The target is the HTH-type transcriptional regulator HipB family protein from Aerococcus christensenii.

Target sequence: MIAYEDYLENISYNIRKLCKQKKVTQKELAKQTGINKNTIYNYTNQAINISLYNAMLIAEFFDVSVEALCRKKL

Starting antibody Fv, with heavy chain (HC) and light chain (LC) each numbered sequentially: VH: QVQLVQSGAEVKKPGASVKVSCKASGYTFTDYAISWVRQAPGQGLEWMGWINPKSGDTNYAQKLQGRVTMTTDTSTSTAYMELRSLRSDDTAVYYCARISTSLVGSLDLWGRGTLVTVSS VL: DIQMTQSPSSVSASVGDRVTITCRASQGDDVVIAWYQQKPGKAPKLLIYAFDDLQSGVPSRFSGSGSGTDFTLTISSLQPEDFATYYCQQFYNRRITFGGGTKVEIK

In silico complex, binder last:
Amino acid sequence: MIAYEDYLENISYNIRKLCKQKKVTQKELAKQTGINKNTIYNYTNQAINISLYNAMLIAEFFDVSVEALCRKKL
Amino acid sequence: QVQLVQSGAEVKKPGASVKVSCKASGYTFTDYAISWVRQAPGQGLEWMGWINPKSGDTNYAQKLQGRVTMTTDTSTSTAYMELRSLRSDDTAVYYCARISTSLVGSLDLWGRGTLVTVSS
Amino acid sequence: DIQMTQSPSSVSASVGDRVTITCRASQGDDVVIAWYQQKPGKAPKLLIYAFDDLQSGVPSRFSGSGSGTDFTLTISSLQPEDFATYYCQQFYNRRITFGGGTKVEIK
Repeated sequence: MIAYEDYLENISYNIRKLCKQKKVTQKELAKQTGINKNTIYNYTNQAINISLYNAMLIAEFFDVSVEALCRKKL
Repeated sequence: QVQLVQSGAEVKKPGASVKVSCKASGYTFTDYAISWVRQAPGQGLEWMGWINPKSGDTNYAQKLQGRVTMTTDTSTSTAYMELRSLRSDDTAVYYCARISTSLVGSLDLWGRGTLVTVSS
Repeated sequence: DIQMTQSPSSVSASVGDRVTITCRASQGDDVVIAWYQQKPGKAPKLLIYAFDDLQSGVPSRFSGSGSGTDFTLTISSLQPEDFATYYCQQFYNRRITFGGGTKVEIK
């Protein structure tokens, strides 16, 4: 069972890494997914838990599964 | 009136401990983490750590790990910071400040500060 | 922890001047930046959060900008009440670090 702290860290790391790979800023990610930019910043700083819906939007934008976004560092 | 009210100034000898209190009013105490920030005379701001009153989780600055303990009492909406094994270079004004998630880790509400003087 | 290098350490300016203060993060990861004003004997006051969002009640002459590792606070037309010390703050993985501060003094 994944620890909550590791789960938050995986999401933070993966979003940062996927943004770098696609050469998009976190602000542009927010724009493309319709998620508030400050919510994106909170995800990438392990400040809040990601909602399932926002996880689906982010995963879809990066063409990865929700599980891949959360379970381990990519 | 949304505010953080801190305990009064303290004078301590090296080797002692100090415990500063920070009472919140005018907002839901458990919705925000409390950060402690200190400022030595003539110097800049130094982050000490934070505590989440809801979970009790803490995160301390690496240089203070082992010497600092942060606690809360949710029944009185009060945060506490205890610094042990005091040295003269711990002389500073100690601030509590509220961390706002909606402002992405910004400190939007500050106490007035508590002067702690450590002298032999 | 990420180190923040703030420059200049002080600036002398006149009322009406444009003042620019910079912060550099020690790493290339996206850190989230806030800016604070502090007057002598008082607690800091939040000006800018999340790089460029203006805190409620803060005059529009204050603005933030930057990305990556380099960030800027700009005061477009300095007013008498703006003589103070300014600090940047980074927020990264639930940790906070402040820059060394920039004192804005009357010329």

All structures and effects on binding here are computed, and none has been tested experimentally.

## Mutant 1: LC 49 and 94

Changing Y to N at LC position 49 and R to N at LC position 94 makes the antibody far less sticky in the prediction. Originally, framework residue LC Y49 grazes target N38, while LC R94 pairs backbones with target N45 and rests against Q46. The mutant cannot be placed reliably, so its contacts offer no explanation.

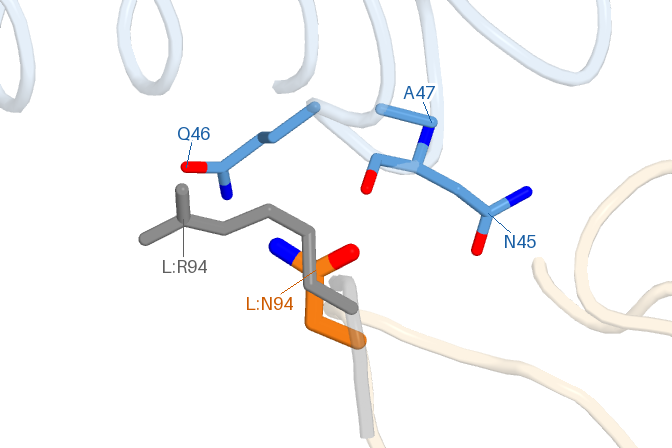
R to N at LC position 94 near target N45, Q46 and A47, with the old side chain gray, the new orange and the target blue. Only one of the repeated predictions is pictured each time, with dashes for its possible hydrogen bonds; the description keeps to bonds found in a majority of the models.

## Mutant 2: LC 30

As for D to E at LC position 30, the antibody is predicted to bind better. This CDR-L1 residue keeps its backbone hydrogen bond to target R16 and now also lies against target Q26, hydrogen bonding to its side chain and backbone. The extra methylene probably lets it reach Q26 without releasing R16. This becomes the current lead.

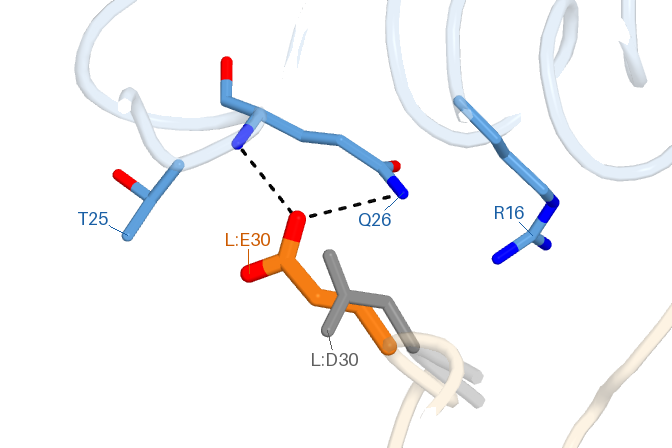
D to E at LC position 30, with target R16, T25 and Q26.

## Mutant 3: LC 51 and 91

Take F to W at LC position 51 with F to M at LC position 91. Together they hurt predicted binding. LC W51 still sits against target Y41, but LC M91 only brushes target N45, where phenylalanine covered N45 and A47. Either change could be responsible.

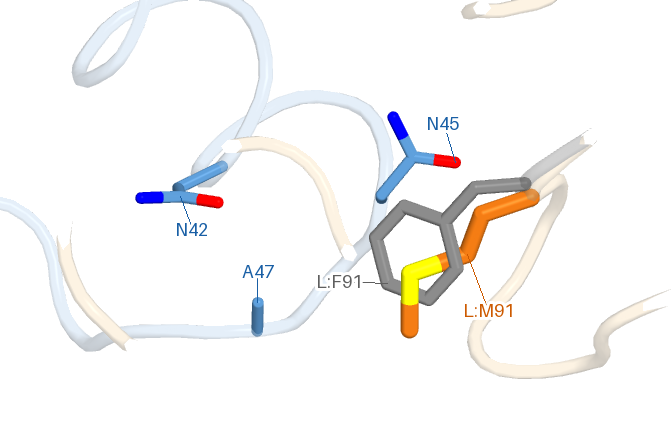
F to M at LC position 91, with target N42, N45 and A47.

## Mutant 4: LC 30 and 91

Placed in the current lead, E to N at LC position 30 and F to L at LC position 91 shift modeled binding unfavorably. LC N30 still meets target R16 and Q26, but without the hydrogen bonds involving backbone. LC L91 keeps target N45 and drops A47. Neighbors loosen too: LC D29 loses its salt bridge to target K20, LC Y92 its contact with R16, and LC R94 its backbone pairing with N45.

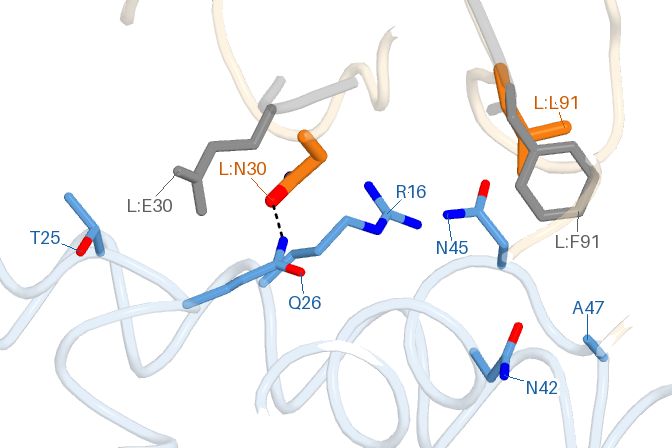
E to N at LC position 30 and F to L at LC position 91, with target R16, T25, Q26, N42, N45 and A47.

## Mutant 5: LC 30 and 49

Changing E to Y at LC position 30 and Y to G at LC position 49 renders the modeled antibody much less sticky. No reliable binding arrangement emerges. Losing the glutamate's hold on target Q26 may matter, as may stripping a framework ring beside target N38.

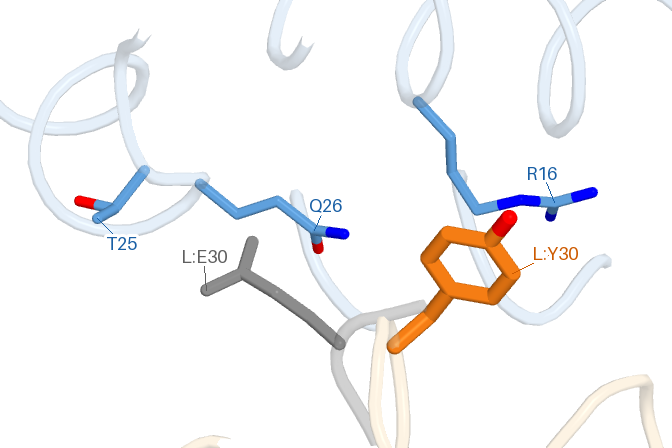
E to Y at LC position 30, with target R16, T25 and Q26.

## Mutant 6: LC 91 and 93

With F to L at LC position 91 and N to K at LC position 93, predicted binding ends up better. LC K93 gives up asparagine's hydrogen bond to target S12 and lies along R16, keeping its backbone bond to target N45. Since lysine and arginine are both positive, that packing presumably uses their aliphatic stems.

LC L91 retains target N45 but not A47, and LC R94 loses its backbone pairing. The leucine also appeared in mutant 4, but neither change is isolated. Both enter the current lead.

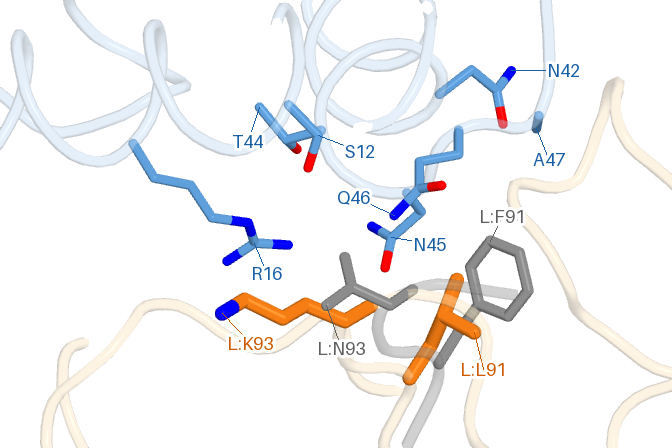
N to K at LC position 93 and F to L at LC position 91, with target S12, R16, N42, T44, N45, Q46 and A47.

## Mutant 7: LC 32

Consider V to I at LC position 32. It leaves predicted binding about the same. Either branched side chain nestles against target Y41, so the added carbon seems to offer little, and LC K93 loses its backbone bond to target N45. The current lead keeps valine.

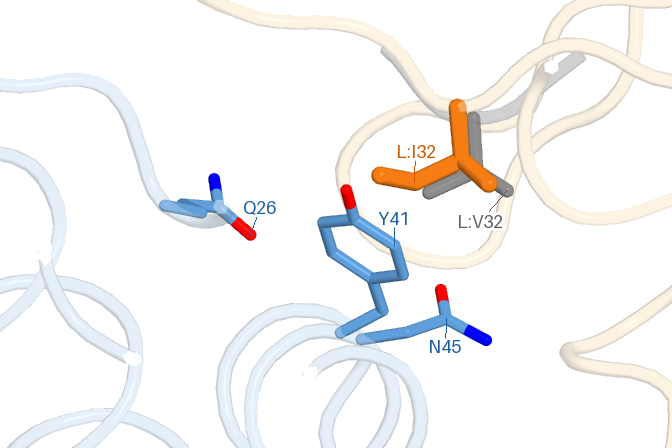
V to I at LC position 32, with target Q26, Y41 and N45.

## Mutant 8: HC 101 and LC 32

In the current lead, T to S at HC position 101 and V to A at LC position 32 shift computed binding sharply downward. HC S101 preserves the backbone hydrogen bond to target N42. LC A32, however, loses target Y41, and LC A50 disengages from both Y41 and K37. Alanine may be too short here, though the serine could contribute.

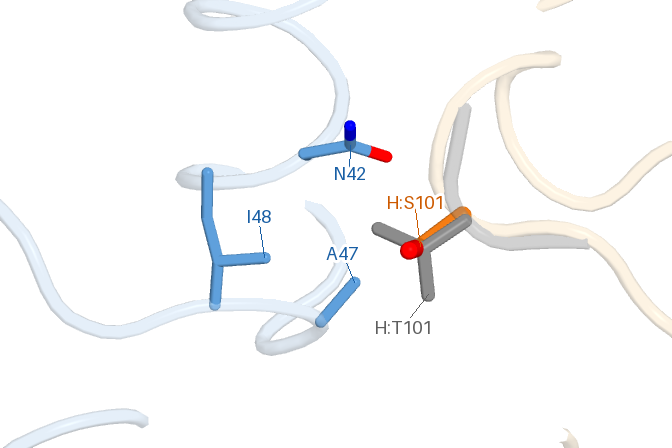
T to S at HC position 101, with target N42, A47 and I48.

## Mutant 9: HC 100

Changing S to L at HC position 100 is predicted to make the antibody less sticky. Neither residue touches the target consistently from this CDR-H3 position, so the contacts do not explain the loss.

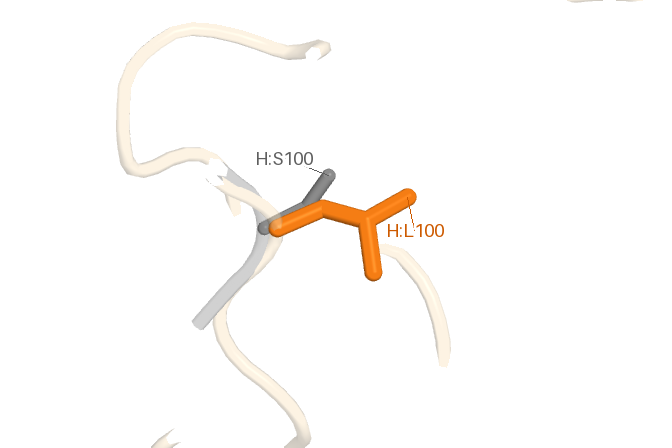
S to L at HC position 100, with no target residue close enough to draw.

## Mutant 10: HC 55 and 103

As for S to E at HC position 55 with L to D at HC position 103, modeled binding ends up far worse. Neither original residue holds a lasting target contact, nor does HC E55. HC D103 skims target N42, while HC T101 loses its backbone bond there, suggesting a disturbed CDR-H3.

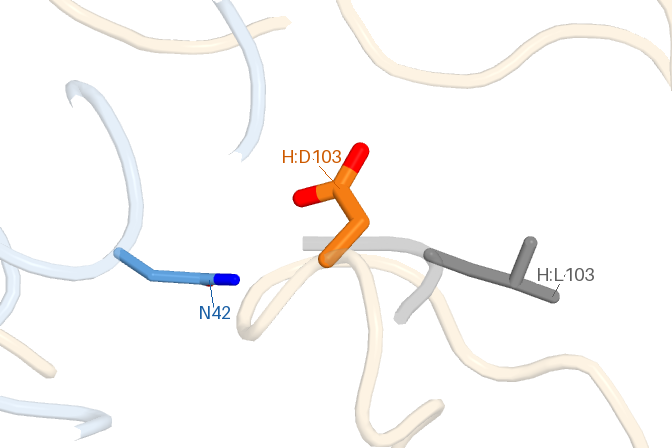
L to D at HC position 103, with target N42.

## Mutant 11: HC 104 and LC 50

Let's look at V to Q at HC position 104 with A to G at LC position 50. The pair hurts predicted binding. HC Q104 leaves the valine's spot on target N38 and Y41 for N42 and A47, and HC L103 moves in. The backbone bond to target N42 passes from HC T101 to HC Q104. LC G50 keeps its bond to target K37 but loses Y41. Both changes plausibly spoil the nonpolar fit around that ring.

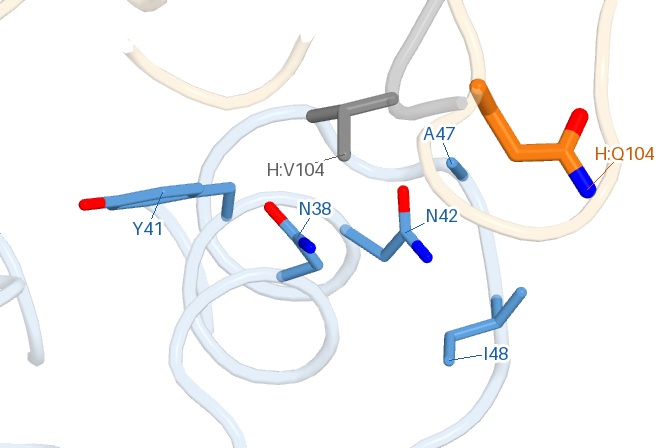
V to Q at HC position 104, with target N38, Y41, N42, A47 and I48.

## Mutant 12: LC 30 and 92

Introduced together, E to S at LC position 30 and Y to S at LC position 92 shift predicted binding very unfavorably. LC S30 touches target R16 but loses the hydrogen bond to it, along with the T25 and Q26 contacts. LC S92 merely brushes target N45, whereas tyrosine leaned on R16. The serines look too small to span this patch.

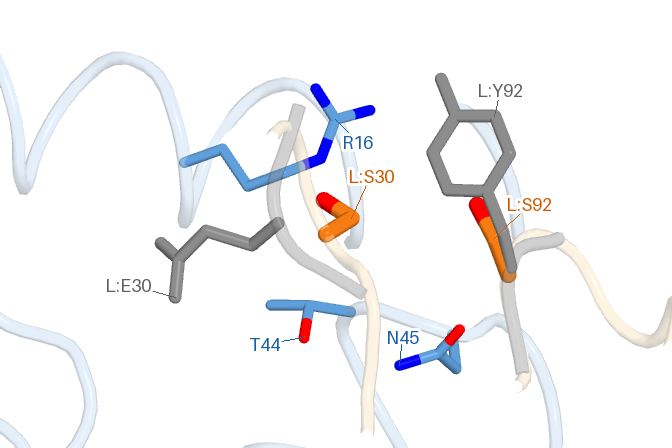
E to S at LC position 30 and Y to S at LC position 92, the old binder overlaid on the new pose, with target R16, T44 and N45.

## Mutant 13: HC 103

On its own, L to D at HC position 103 renders the modeled antibody far less sticky, so it could account for mutant 10. Neither residue engages the target persistently, but LC D53 loses its hydrogen bond to target N38. The effect seems indirect, perhaps through loop shape or added charge.

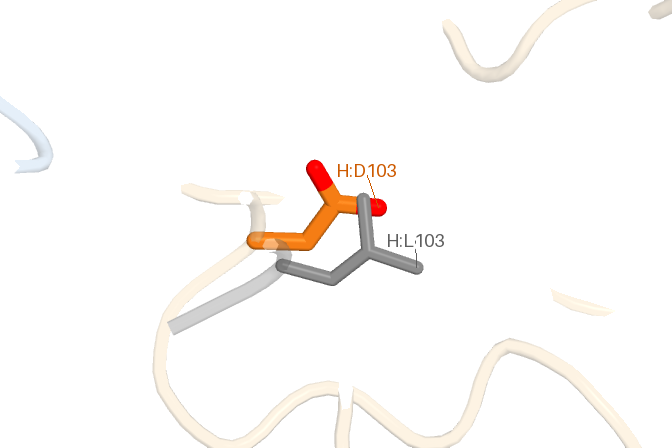
L to D at HC position 103, with no target residue within drawing range.

## Mutant 14: HC 106

With S to E at HC position 106, the antibody is expected to bind far worse. Neither residue has a stable target contact, yet HC V104 picks up target N42 and LC D53 again loses its bond to N38. A larger, charged side chain may unsettle CDR-H3 and its neighbors.

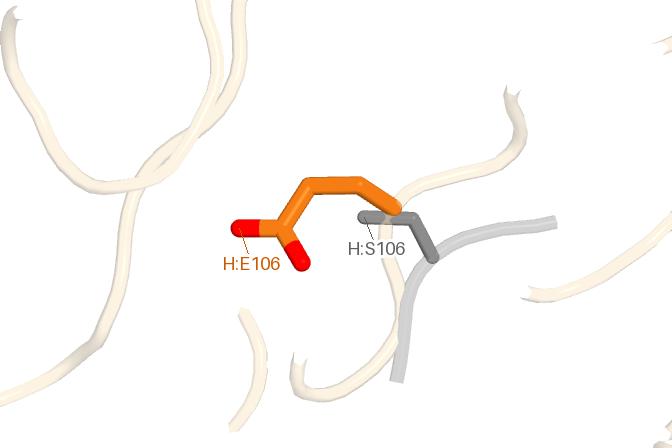
S to E at HC position 106, with no target residue near enough to show.

## Mutant 15: LC 49

Now take Y to Q at LC position 49. It badly hurts predicted binding. Both residues only graze target N38, but CDR-H3 rearranges: HC S102 replaces HC T101 at target N42, and HC L103 replaces HC V104 at target N38 and Y41. The tyrosine probably braces this loop, which would also fit mutants 1 and 5.

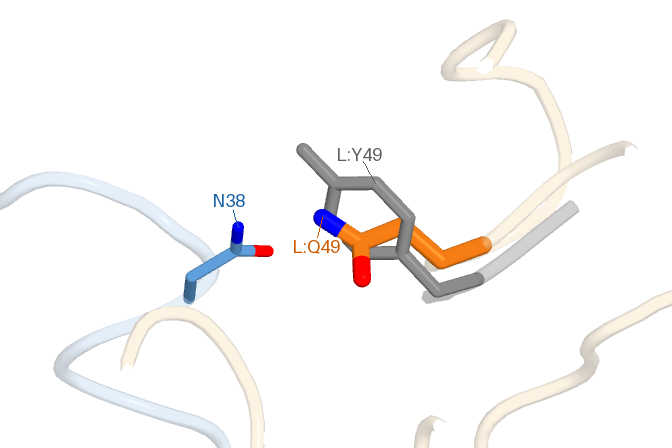
Y to Q at LC position 49, with target N38.

## Mutant 16: LC 30 and 51

Placed in the current lead, E to D at LC position 30 and F to Y at LC position 51 greatly weaken computed binding. LC D30 holds target T25 and Q26 but loses R16, the reverse of its starting behavior, suggesting aspartate is too short to manage both sides. LC Y51 stays against target Y41, and LC R94 gains contact with target N45. The new hydroxyl could share the blame.

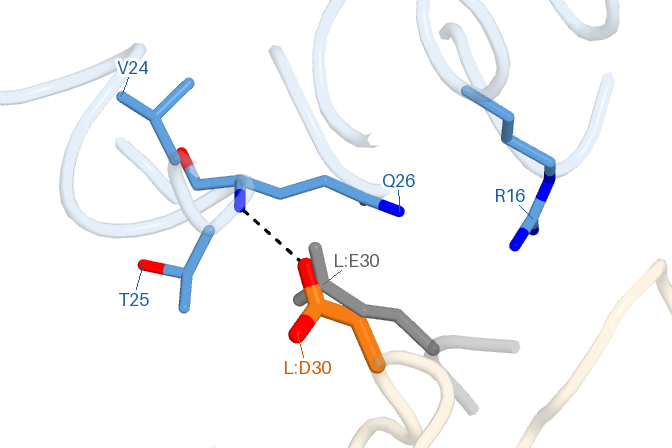
E to D at LC position 30, with target R16, V24, T25 and Q26.

## The resulting antibody

Mutant 6 is best overall, carrying D to E at LC position 30, F to L at LC position 91 and N to K at LC position 93. It is predicted to bind far better than the start, with moderate confidence in the modeled interface.

Final sequence: VH: QVQLVQSGAEVKKPGASVKVSCKASGYTFTDYAISWVRQAPGQGLEWMGWINPKSGDTNYAQKLQGRVTMTTDTSTSTAYMELRSLRSDDTAVYYCARISTSLVGSLDLWGRGTLVTVSS VL: DIQMTQSPSSVSASVGDRVTITCRASQGDEVVIAWYQQKPGKAPKLLIYAFDDLQSGVPSRFSGSGSGTDFTLTISSLQPEDFATYYCQQLYKRRITFGGGTKVEIK

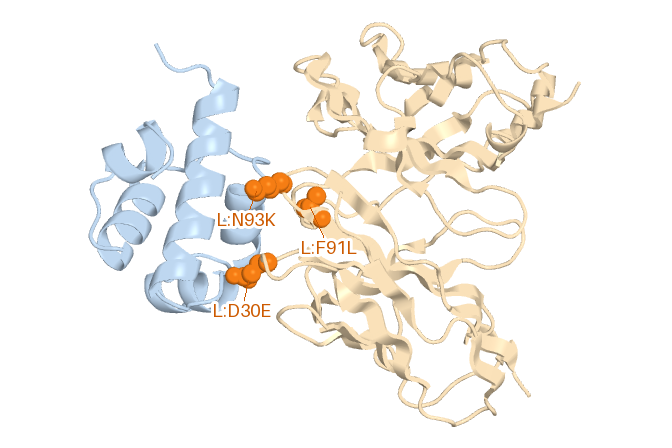
The final complex, target pale blue and antibody pale orange, with the changed side chains as orange spheres.

## What this target wants

The predictions favor an interface carried mostly by the light chain. Glutamate at LC 30 links target R16 to Q26, with LC Y92 also against R16 and the LC L91 and K93 pair at target N45. Target Y41 prefers nonpolar company: valine or isoleucine at LC 32, LC A50, LC F51 and HC V104. Acidic LC D29, D52 and D53, never varied here, meet the target lysines K20, K27 and K37, while the HC T101 backbone holds target N42.

The models argue against shortening LC 30, trimming the side chains around target Y41, replacing LC Y49, or putting leucine at HC 100 or acids at HC 103 and 106. Those last four positions hardly touch the target, yet changing them costs predicted binding.